The target is a GNAT-family acetyltransferase from Candidatus Methanoplasma termitum.

Target sequence: MRFRSMETSVKHDEGRGRFDLYADGKKGGYLTYEIYGGSLDIQHTVVEPEFRGKGLGEILLDAAVKYANKKGLKIVPSCSFAAKKLS

Starting nanobody, numbered sequentially rather than by an antibody scheme: EVQLVESGGGLVQPGGSLRLSCTASGMTFSDYIMGWYRQAPGNQRELAATIRSTGLINYADSVKGRFTISRDKNTVYLQMNSLKPEDTAVYYCHLAVPIDGFSYKSYWGQGTQVTVSS

The two are predicted to dock like this:
Amino acid sequence: MRFRSMETSVKHDEGRGRFDLYADGKKGGYLTYEIYGGSLDIQHTVVEPEFRGKGLGEILLDAAVKYANKKGLKIVPSCSFAAKKLS
Amino acid sequence: EVQLVESGGGLVQPGGSLRLSCTASGMTFSDYIMGWYRQAPGNQRELAATIRSTGLINYADSVKGRFTISRDKNTVYLQMNSLKPEDTAVYYCHLAVPIDGFSYKSYWGQGTQVTVSS
């Protein structure tokens, strides 16, 4: 069985502390964060049910980690998804 | 074009071990997420383990302490120890590659069956 290749894009709204993920043009999920005390604190990571199991949560997390590294911030995984994926 | 080829699945008794491998042919990426997702009959596909090009590793709670992901060049491995019947699933290799700013492309293997049964 072969799965169709999926292309995703992650859009970053820095002012709102939010990454939105689109898969094949449809919104597939989002990640929200807050910045304080030299830390980027991941608050919520949501992948829409029809898009689960396709690696999108890992992509959202990757975008947040890269942003935190670029800004010299530590990642704090307050939401259960991020805590499980980063431990 | 990138292709992912899995191997190492099979039938094993509870408590046994298997080692899966996945080779990414045509891959020249220095930045990526690679790993394993699994799907049991009637269930949604779920993450089992991932490793990033930076070395950062992530495990599902259900496999933590029993599965070990590792990487050598273009090949990712999943060492599965203390296997349980609930680990029975098709295991799919996954590669996600950033291609343009925040755009990512996903590649999937065809899957390898792991069956844990007495």
């Amino acid at each position: 069985m072969r799965f169709r290749s999926m292309e995703t894009s992650v859009k970053h709204d820095e002012g709102r502390g939010r990454f939105d993920l689109y898969a094949d043009g449809k919104k597939g999920g989002y990640l929200t964060y807050e910045i304080y005390g030299g830390s980027l604190d991941i608050q919520h990571t949501v992948v829409e049910p029809e898009f689960r199991g396709k690696g999108l949560g890992e992509i959202l997390l990757d975008a947040a980690v890269k942003y935190a590294n670029k800004k010299g911030l530590k990642i704090v995984p307050s939401c259960s998804f991020a805590a499980k994926k980063l431990s | 074009e990138v292709q992912l080829v899995e191997s190492g699945g099979g039938l094993v008794q509870p408590g046994g071990s298997l080692r899966l491998s996945c080779t990414a042919s045509g891959m020249t990426f220095s930045d990526y997420i690679m790993g394993w997702y699994r799907q049991a009959p009637g269930n949604q596909r779920e993450l089992a383990a991932t490793i990033r090009s930076t070395g950062l590793i992530n495990y599902a709670d259900s496999v933590k302490g029993r599965f070990t992901i590792s990487r050598d060049k273009n090949t990712v491995y999943l060492q599965m120890n203390s296997l349980k019947p609930e680990d029975t699933a098709v295991y799919y290799c996954h590669l996600a590659v950033p291609i343009d700013g925040f755009s990512y492309k996903s590649y999937w293997g065809q899957g390898t069956q792991v069956t844990v049964s007495s």

All structures and outcomes below are computed predictions, and none has been measured.

## Variant 1: position 52

Each variant is compared with the template, the best design so far, initially the starting nanobody. In CDR2, Arg52 forms salt bridges with the target's helical Glu58 and Asp62, and changes to Phe. Predicted affinity holds about level, and the template stands. The ring lies against both acids and target Leu86, while binder Tyr37 and Ser53 gain hydrogen bonds to Glu58 and Asp62, respectively. These gains probably offset the lost charge pairing.

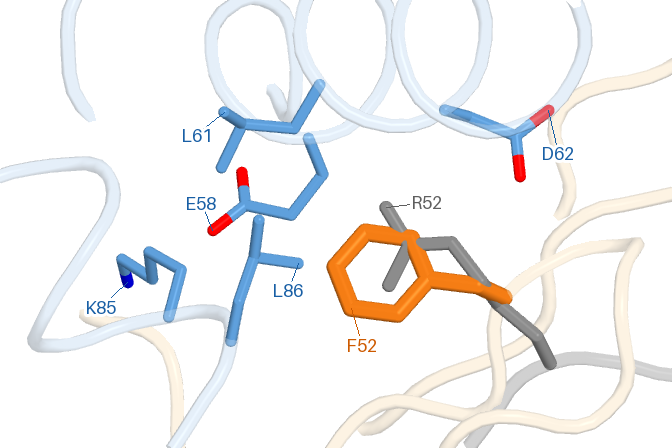
Arg52 to Phe near target Glu58, Asp62 and Leu86, with the old side chain gray, the new one orange and target residues blue. In every panel, a dashed line is a polar contact in that particular model; the description keeps to bonds found in a majority of the models.

## Variant 2: positions 33, 52 and 102

The changes are Ile33 to Trp in CDR1, Arg52 to Phe, and Phe102 to Ile in CDR3. Ile33 and Arg52 contact target Glu58 and Asp62; Phe102 rests on target Val10 and hydrogen-bonds with it, backbone to backbone. The variant ranks far worse, with no reliable binding pose. Since Phe52 alone is tolerated, suspicion falls on the bulky Trp33 or on Ile102.

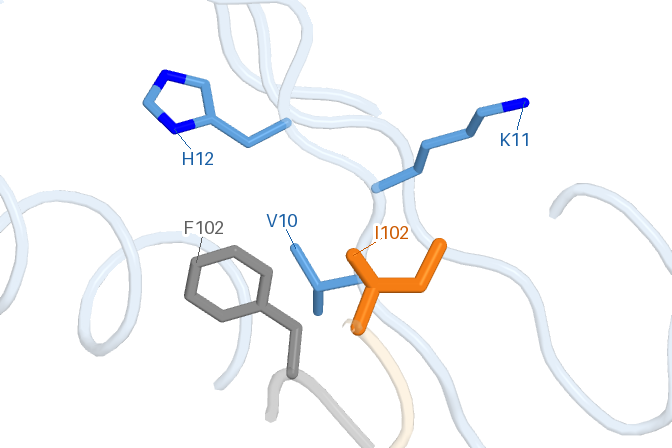
Phe102 to Ile near target Val10, Lys11 and His12.

## Variant 3: position 102

Phe102, the ring covering target Val10, changes to Ser. Predicted affinity rises, and this variant becomes the template. Serine gives up the packing but keeps the backbone hydrogen bond, suggesting that main-chain pairing with the target strand matters more here than the ring. The contacts do not explain the gain itself.

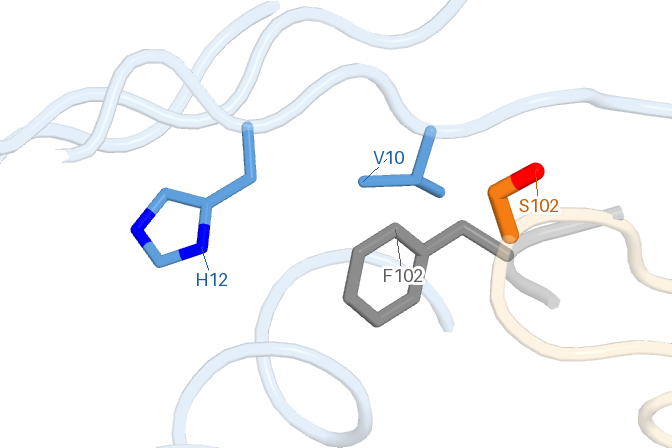
Phe102 to Ser near target Val10 and His12.

## Variant 4: positions 33, 56 and 107

This variant combines Ile33 to Tyr, Leu56 to Phe in CDR2, and Tyr107 to Phe in CDR3. Ile33 sits against target Glu58, Ile59 and Asp62, Leu56 has no consistent partner, and Tyr107 touches target Ser5. It is expected to be a much weaker binder, and its placement is uncertain. An aromatic ring at 33 may crowd the helix, although no change is isolated.

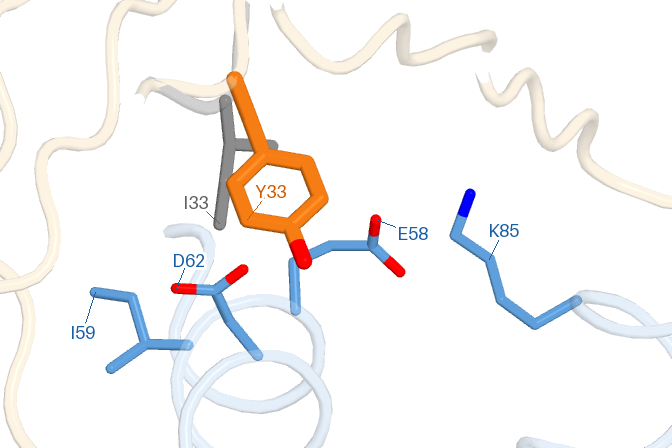
Ile33 to Tyr, overlaid on the template's pose, near target Glu58, Ile59 and Asp62.

## Variant 5: position 105

Lys105, which lies against target Ser5 from CDR3, changes to Val. Predicted affinity falls sharply, and no dependable pose emerges. So modest an original contact does not account for so large an effect.

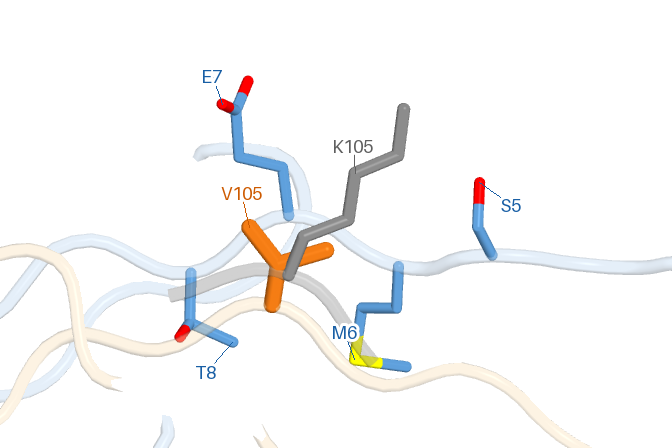
Lys105 to Val, overlaid on the template's pose, near target Ser5, Met6 and Glu7.

## Variant 6: positions 52, 101 and 105

Arg52 to Phe and Lys105 to Val are joined by Gly101 to Asp in CDR3. Arg52 pairs with target Glu58 and Asp62, Lys105 touches target Ser5, and Gly101 has no stable contact. The variant ranks about level with the template and is not retained. Phe52 covers both acids and target Leu61 and Leu86, Asp101 finds no partner, and Val105 grazes target Ser5 to Glu7. The effect of Val105 thus appears to depend on the surrounding sequence.

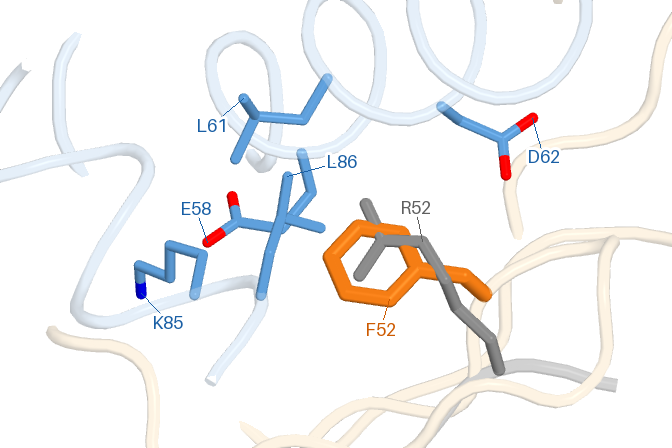
Arg52 to Phe near target Glu58, Leu61, Asp62 and Leu86.

## Variant 7: position 103

Ser103 in CDR3 only brushes target Glu7, Thr8 and Ser9, and changes to Leu. A much weaker binder is expected, with no well-defined pose. Position 103 lies between residues that pair with the target's backbone, so a larger hydrophobic side chain may disturb that pairing.

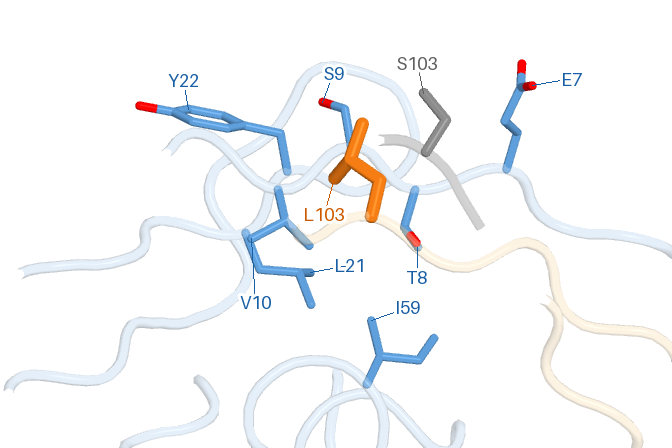
Ser103 to Leu, overlaid on the template's pose, near target Glu7, Thr8, Ser9 and Val10.

## Variant 8: positions 33, 52 and 105

Here the changes are Ile33 to Lys, Arg52 to His and Lys105 to Ile. The first two original residues contact the target helix around Glu58 and Asp62, and the third touches target Ser5. Predicted affinity decreases steeply, and the binder cannot be placed with confidence. Lysine might seem suited to the nearby acids, but it removes a compact hydrophobic contact, while histidine lacks arginine's reach and dependable charge. Any of the three changes could be responsible.

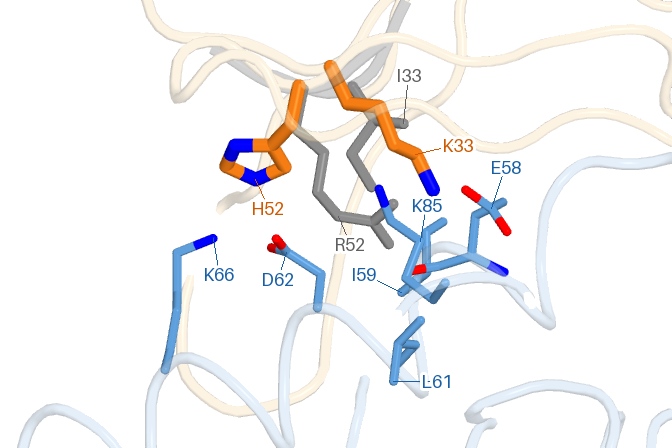
Ile33 to Lys and Arg52 to His, overlaid on the template's pose, near target Glu58, Ile59 and Asp62.

## Variant 9: position 52

Arg52, the salt-bridge partner of target Glu58 and Asp62, changes to Gln. This variant ranks worse. Glutamine makes only glancing contact with Asp62, and apparently supplies neither the charge pairing of arginine nor the broad packing of phenylalanine.

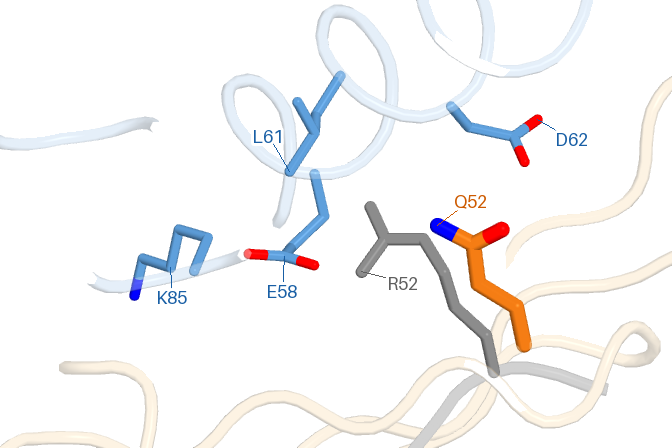
Arg52 to Gln near target Glu58, Leu61 and Asp62.

## Variant 10: positions 52, 58 and 101

Arg52 to Phe and Gly101 to Asp are combined with Asn58 to Ser in CDR2. Arg52 pairs with the helix acids, Gly101 has no regular partner, and Asn58 hydrogen-bonds to target Glu58 while touching target Lys85. Predicted affinity increases, and all three changes enter the template.

Phe52 again spans target Glu58, Leu61, Asp62 and Leu86, and binder Tyr37 and Ser53 hydrogen-bond to the acids. Ser58 now bonds to the backbone of Lys85, while Asp101 remains unengaged. The shorter serine may fit better beside the ring, but it is not tested alone.

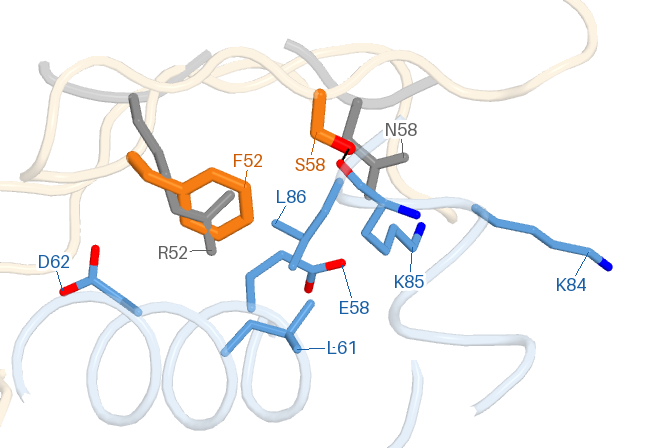
Arg52 to Phe and Asn58 to Ser near target Glu58, Leu61, Asp62, Lys85 and Leu86.

## Variant 11: positions 98 and 105

CDR3 receives Pro98 to Ala and Lys105 to Val. Pro98 skims target Lys66, and Lys105 leans on target Ser5. The variant is expected to be a stronger binder and becomes the template. Both new side chains touch the target only lightly, and binder Ile99 loses its packing on target Glu7, so the contacts leave the gain unexplained. Removing proline may let the loop relax, but neither change can be credited separately.

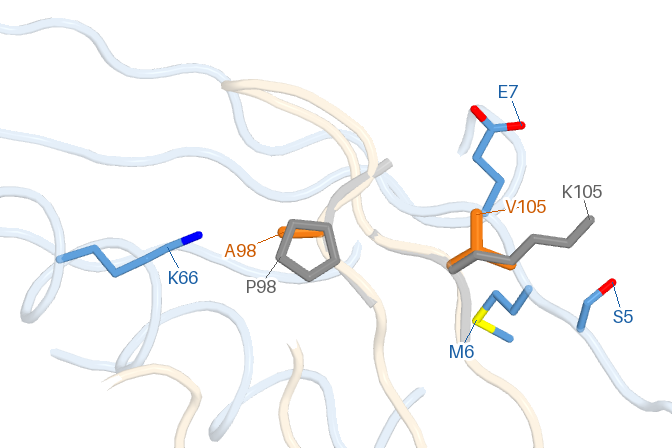
Pro98 to Ala and Lys105 to Val near target Lys66, Ser5, Met6 and Glu7.

## Variant 12: position 99

Ile99 in CDR3, now at the edge of contact with target Glu7, changes to Arg. Predicted affinity is essentially unchanged, and the template stays. Arginine forms no lasting salt bridge with Glu7, probably because this part of the loop is peripheral. Elsewhere, binder Lys64 loses its hydrogen bond to target Ser87.

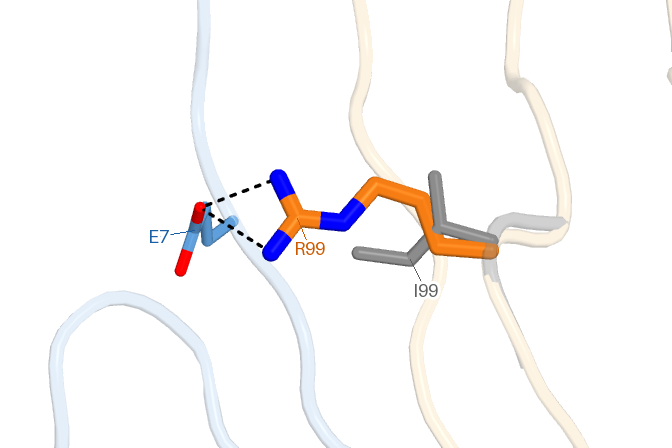
Ile99 to Arg near target Glu7.

## Variant 13: positions 58, 106 and 107

The changes are Ser58 to Asp, Ser106 to Tyr and Tyr107 to Met. Ser58 bonds to the backbone of target Lys85, Ser106 pairs with the backbone of target Met6, and Tyr107 touches target Ser5. The variant ranks far worse and yields no trustworthy pose. Asp58 could be repelled by target Glu58, and Tyr106 could crowd the strand pairing, but the effects cannot be separated.

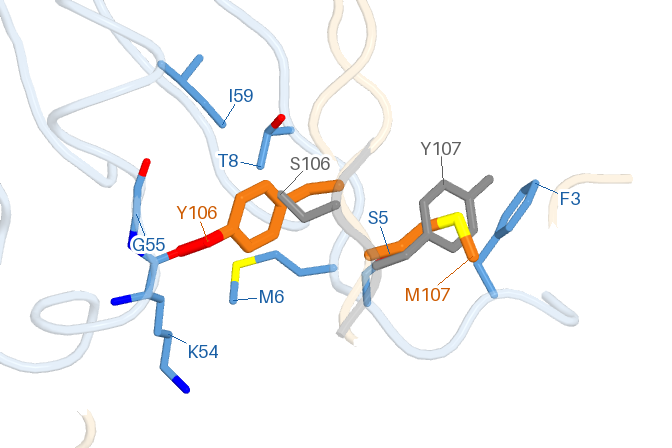
Ser106 to Tyr and Tyr107 to Met, overlaid on the template's pose, near target Phe3, Ser5, Met6 and Thr8.

## Variant 14: positions 52 and 106

Phe52 to Ile accompanies Ser106 to Arg. Phe52 covers target Glu58, Leu61, Asp62 and Leu86, and Ser106 shares a backbone hydrogen bond with target Met6. Predicted affinity falls substantially.

Ile52 reaches only target Asp62 and Val65. Arg106 keeps the backbone bond, packs against target Met6, Leu56 and Ile59, and hydrogen-bonds to target Thr8 and the Lys54 backbone, while binder Tyr104 loses a bond to Thr8. The lost ring, a charge pushed among hydrophobic residues, or both may outweigh the added contacts.

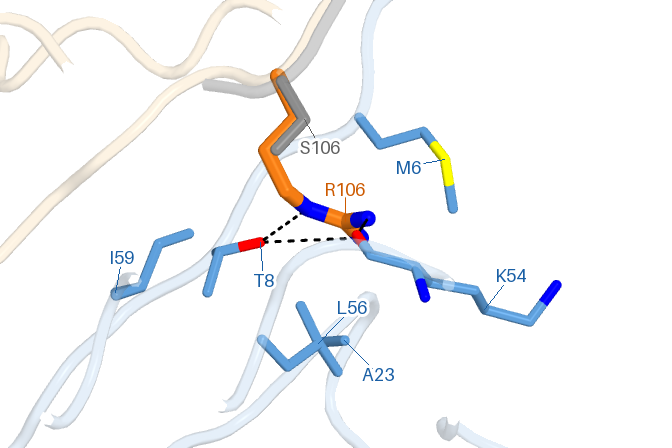
Ser106 to Arg near target Met6, Thr8, Lys54, Leu56 and Ile59.

## Variant 15: positions 33 and 56

Ile33, set against target Ile59 and Asp62, changes to Thr, and binder Leu56, now touching target Val65, changes to Tyr. The result ranks much worse. Thr33 only grazes Asp62, Tyr56 leaves Val65 and scarcely reaches target Leu86, and binder Tyr104 no longer packs against Asp62. Looser packing along the helix is the likely cause, and either change may contribute.

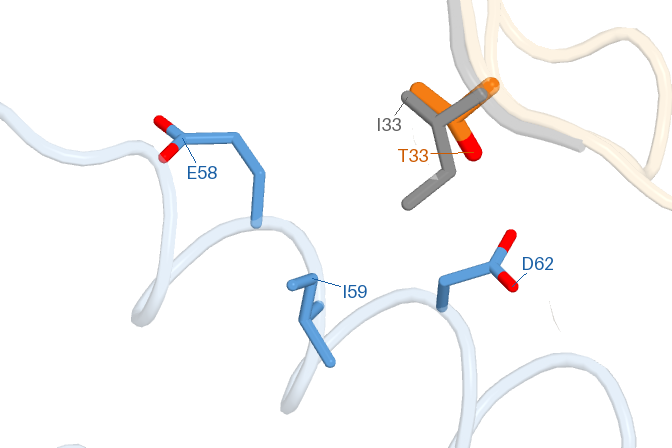
Ile33 to Thr near target Glu58, Ile59 and Asp62.

## Variant 16: position 100

Asp100 in CDR3 has no persistent target contact and changes to Gly. Predicted affinity stays about the same, and the template is kept. Glycine also finds no partner, consistent with a position outside the interface.

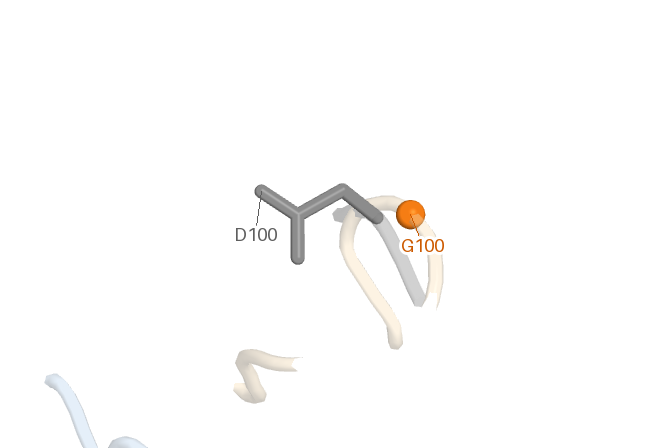
Asp100 to Gly, with no target residue close enough to be drawn.

## Final design and target preferences

The best design is variant 11, carrying Arg52 to Phe, Asn58 to Ser, Pro98 to Ala, Gly101 to Asp, Phe102 to Ser and Lys105 to Val. It ranks far better than the starting nanobody, and its interface is predicted with confidence.

Final sequence: EVQLVESGGGLVQPGGSLRLSCTASGMTFSDYIMGWYRQAPGNQRELAATIFSTGLISYADSVKGRFTISRDKNTVYLQMNSLKPEDTAVYYCHLAVAIDDSSYVSYWGQGTQVTVSS

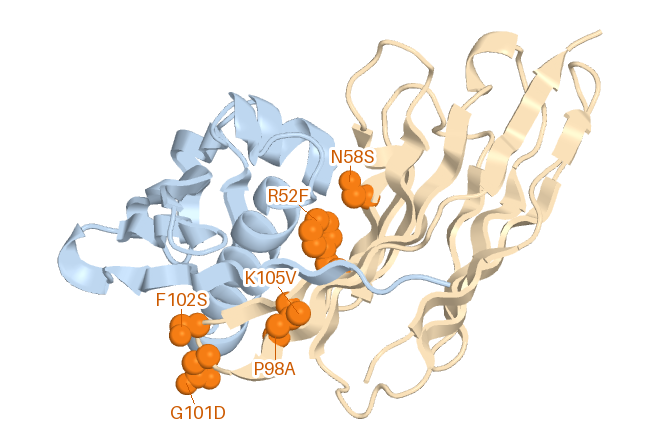
The final complex, with the target pale blue, the binder pale orange and side chains that differ from the start as orange spheres.

The predictions favor a CDR3 whose residues 102, 104 and 106 pair with the backbone of target Val10, Thr8 and Met6. Serine suits 102, 103 and 106, while Tyr104 links this strand to the helix at target Ile59, Asp62 and Lys66.

Along the helix, they favor aliphatic Ile33 and Leu56 against target Ile59 and Val65. Binder position 52 needs broad packing from Phe or, about equally on its own, salt bridges from Arg. With Phe52, binder Tyr37 and Ser53 supply hydrogen bonds to target Glu58 and Asp62, and a small polar Ser58 meets the Lys85 backbone. Positions 99 and 100 appear tolerant, whereas Val105 is favored only in combination.

The predictions argue against Gln52 and Leu103. They also caution against replacing Ile33, putting an aromatic at 56 or enlarging Ser106, although that evidence comes only from combined changes.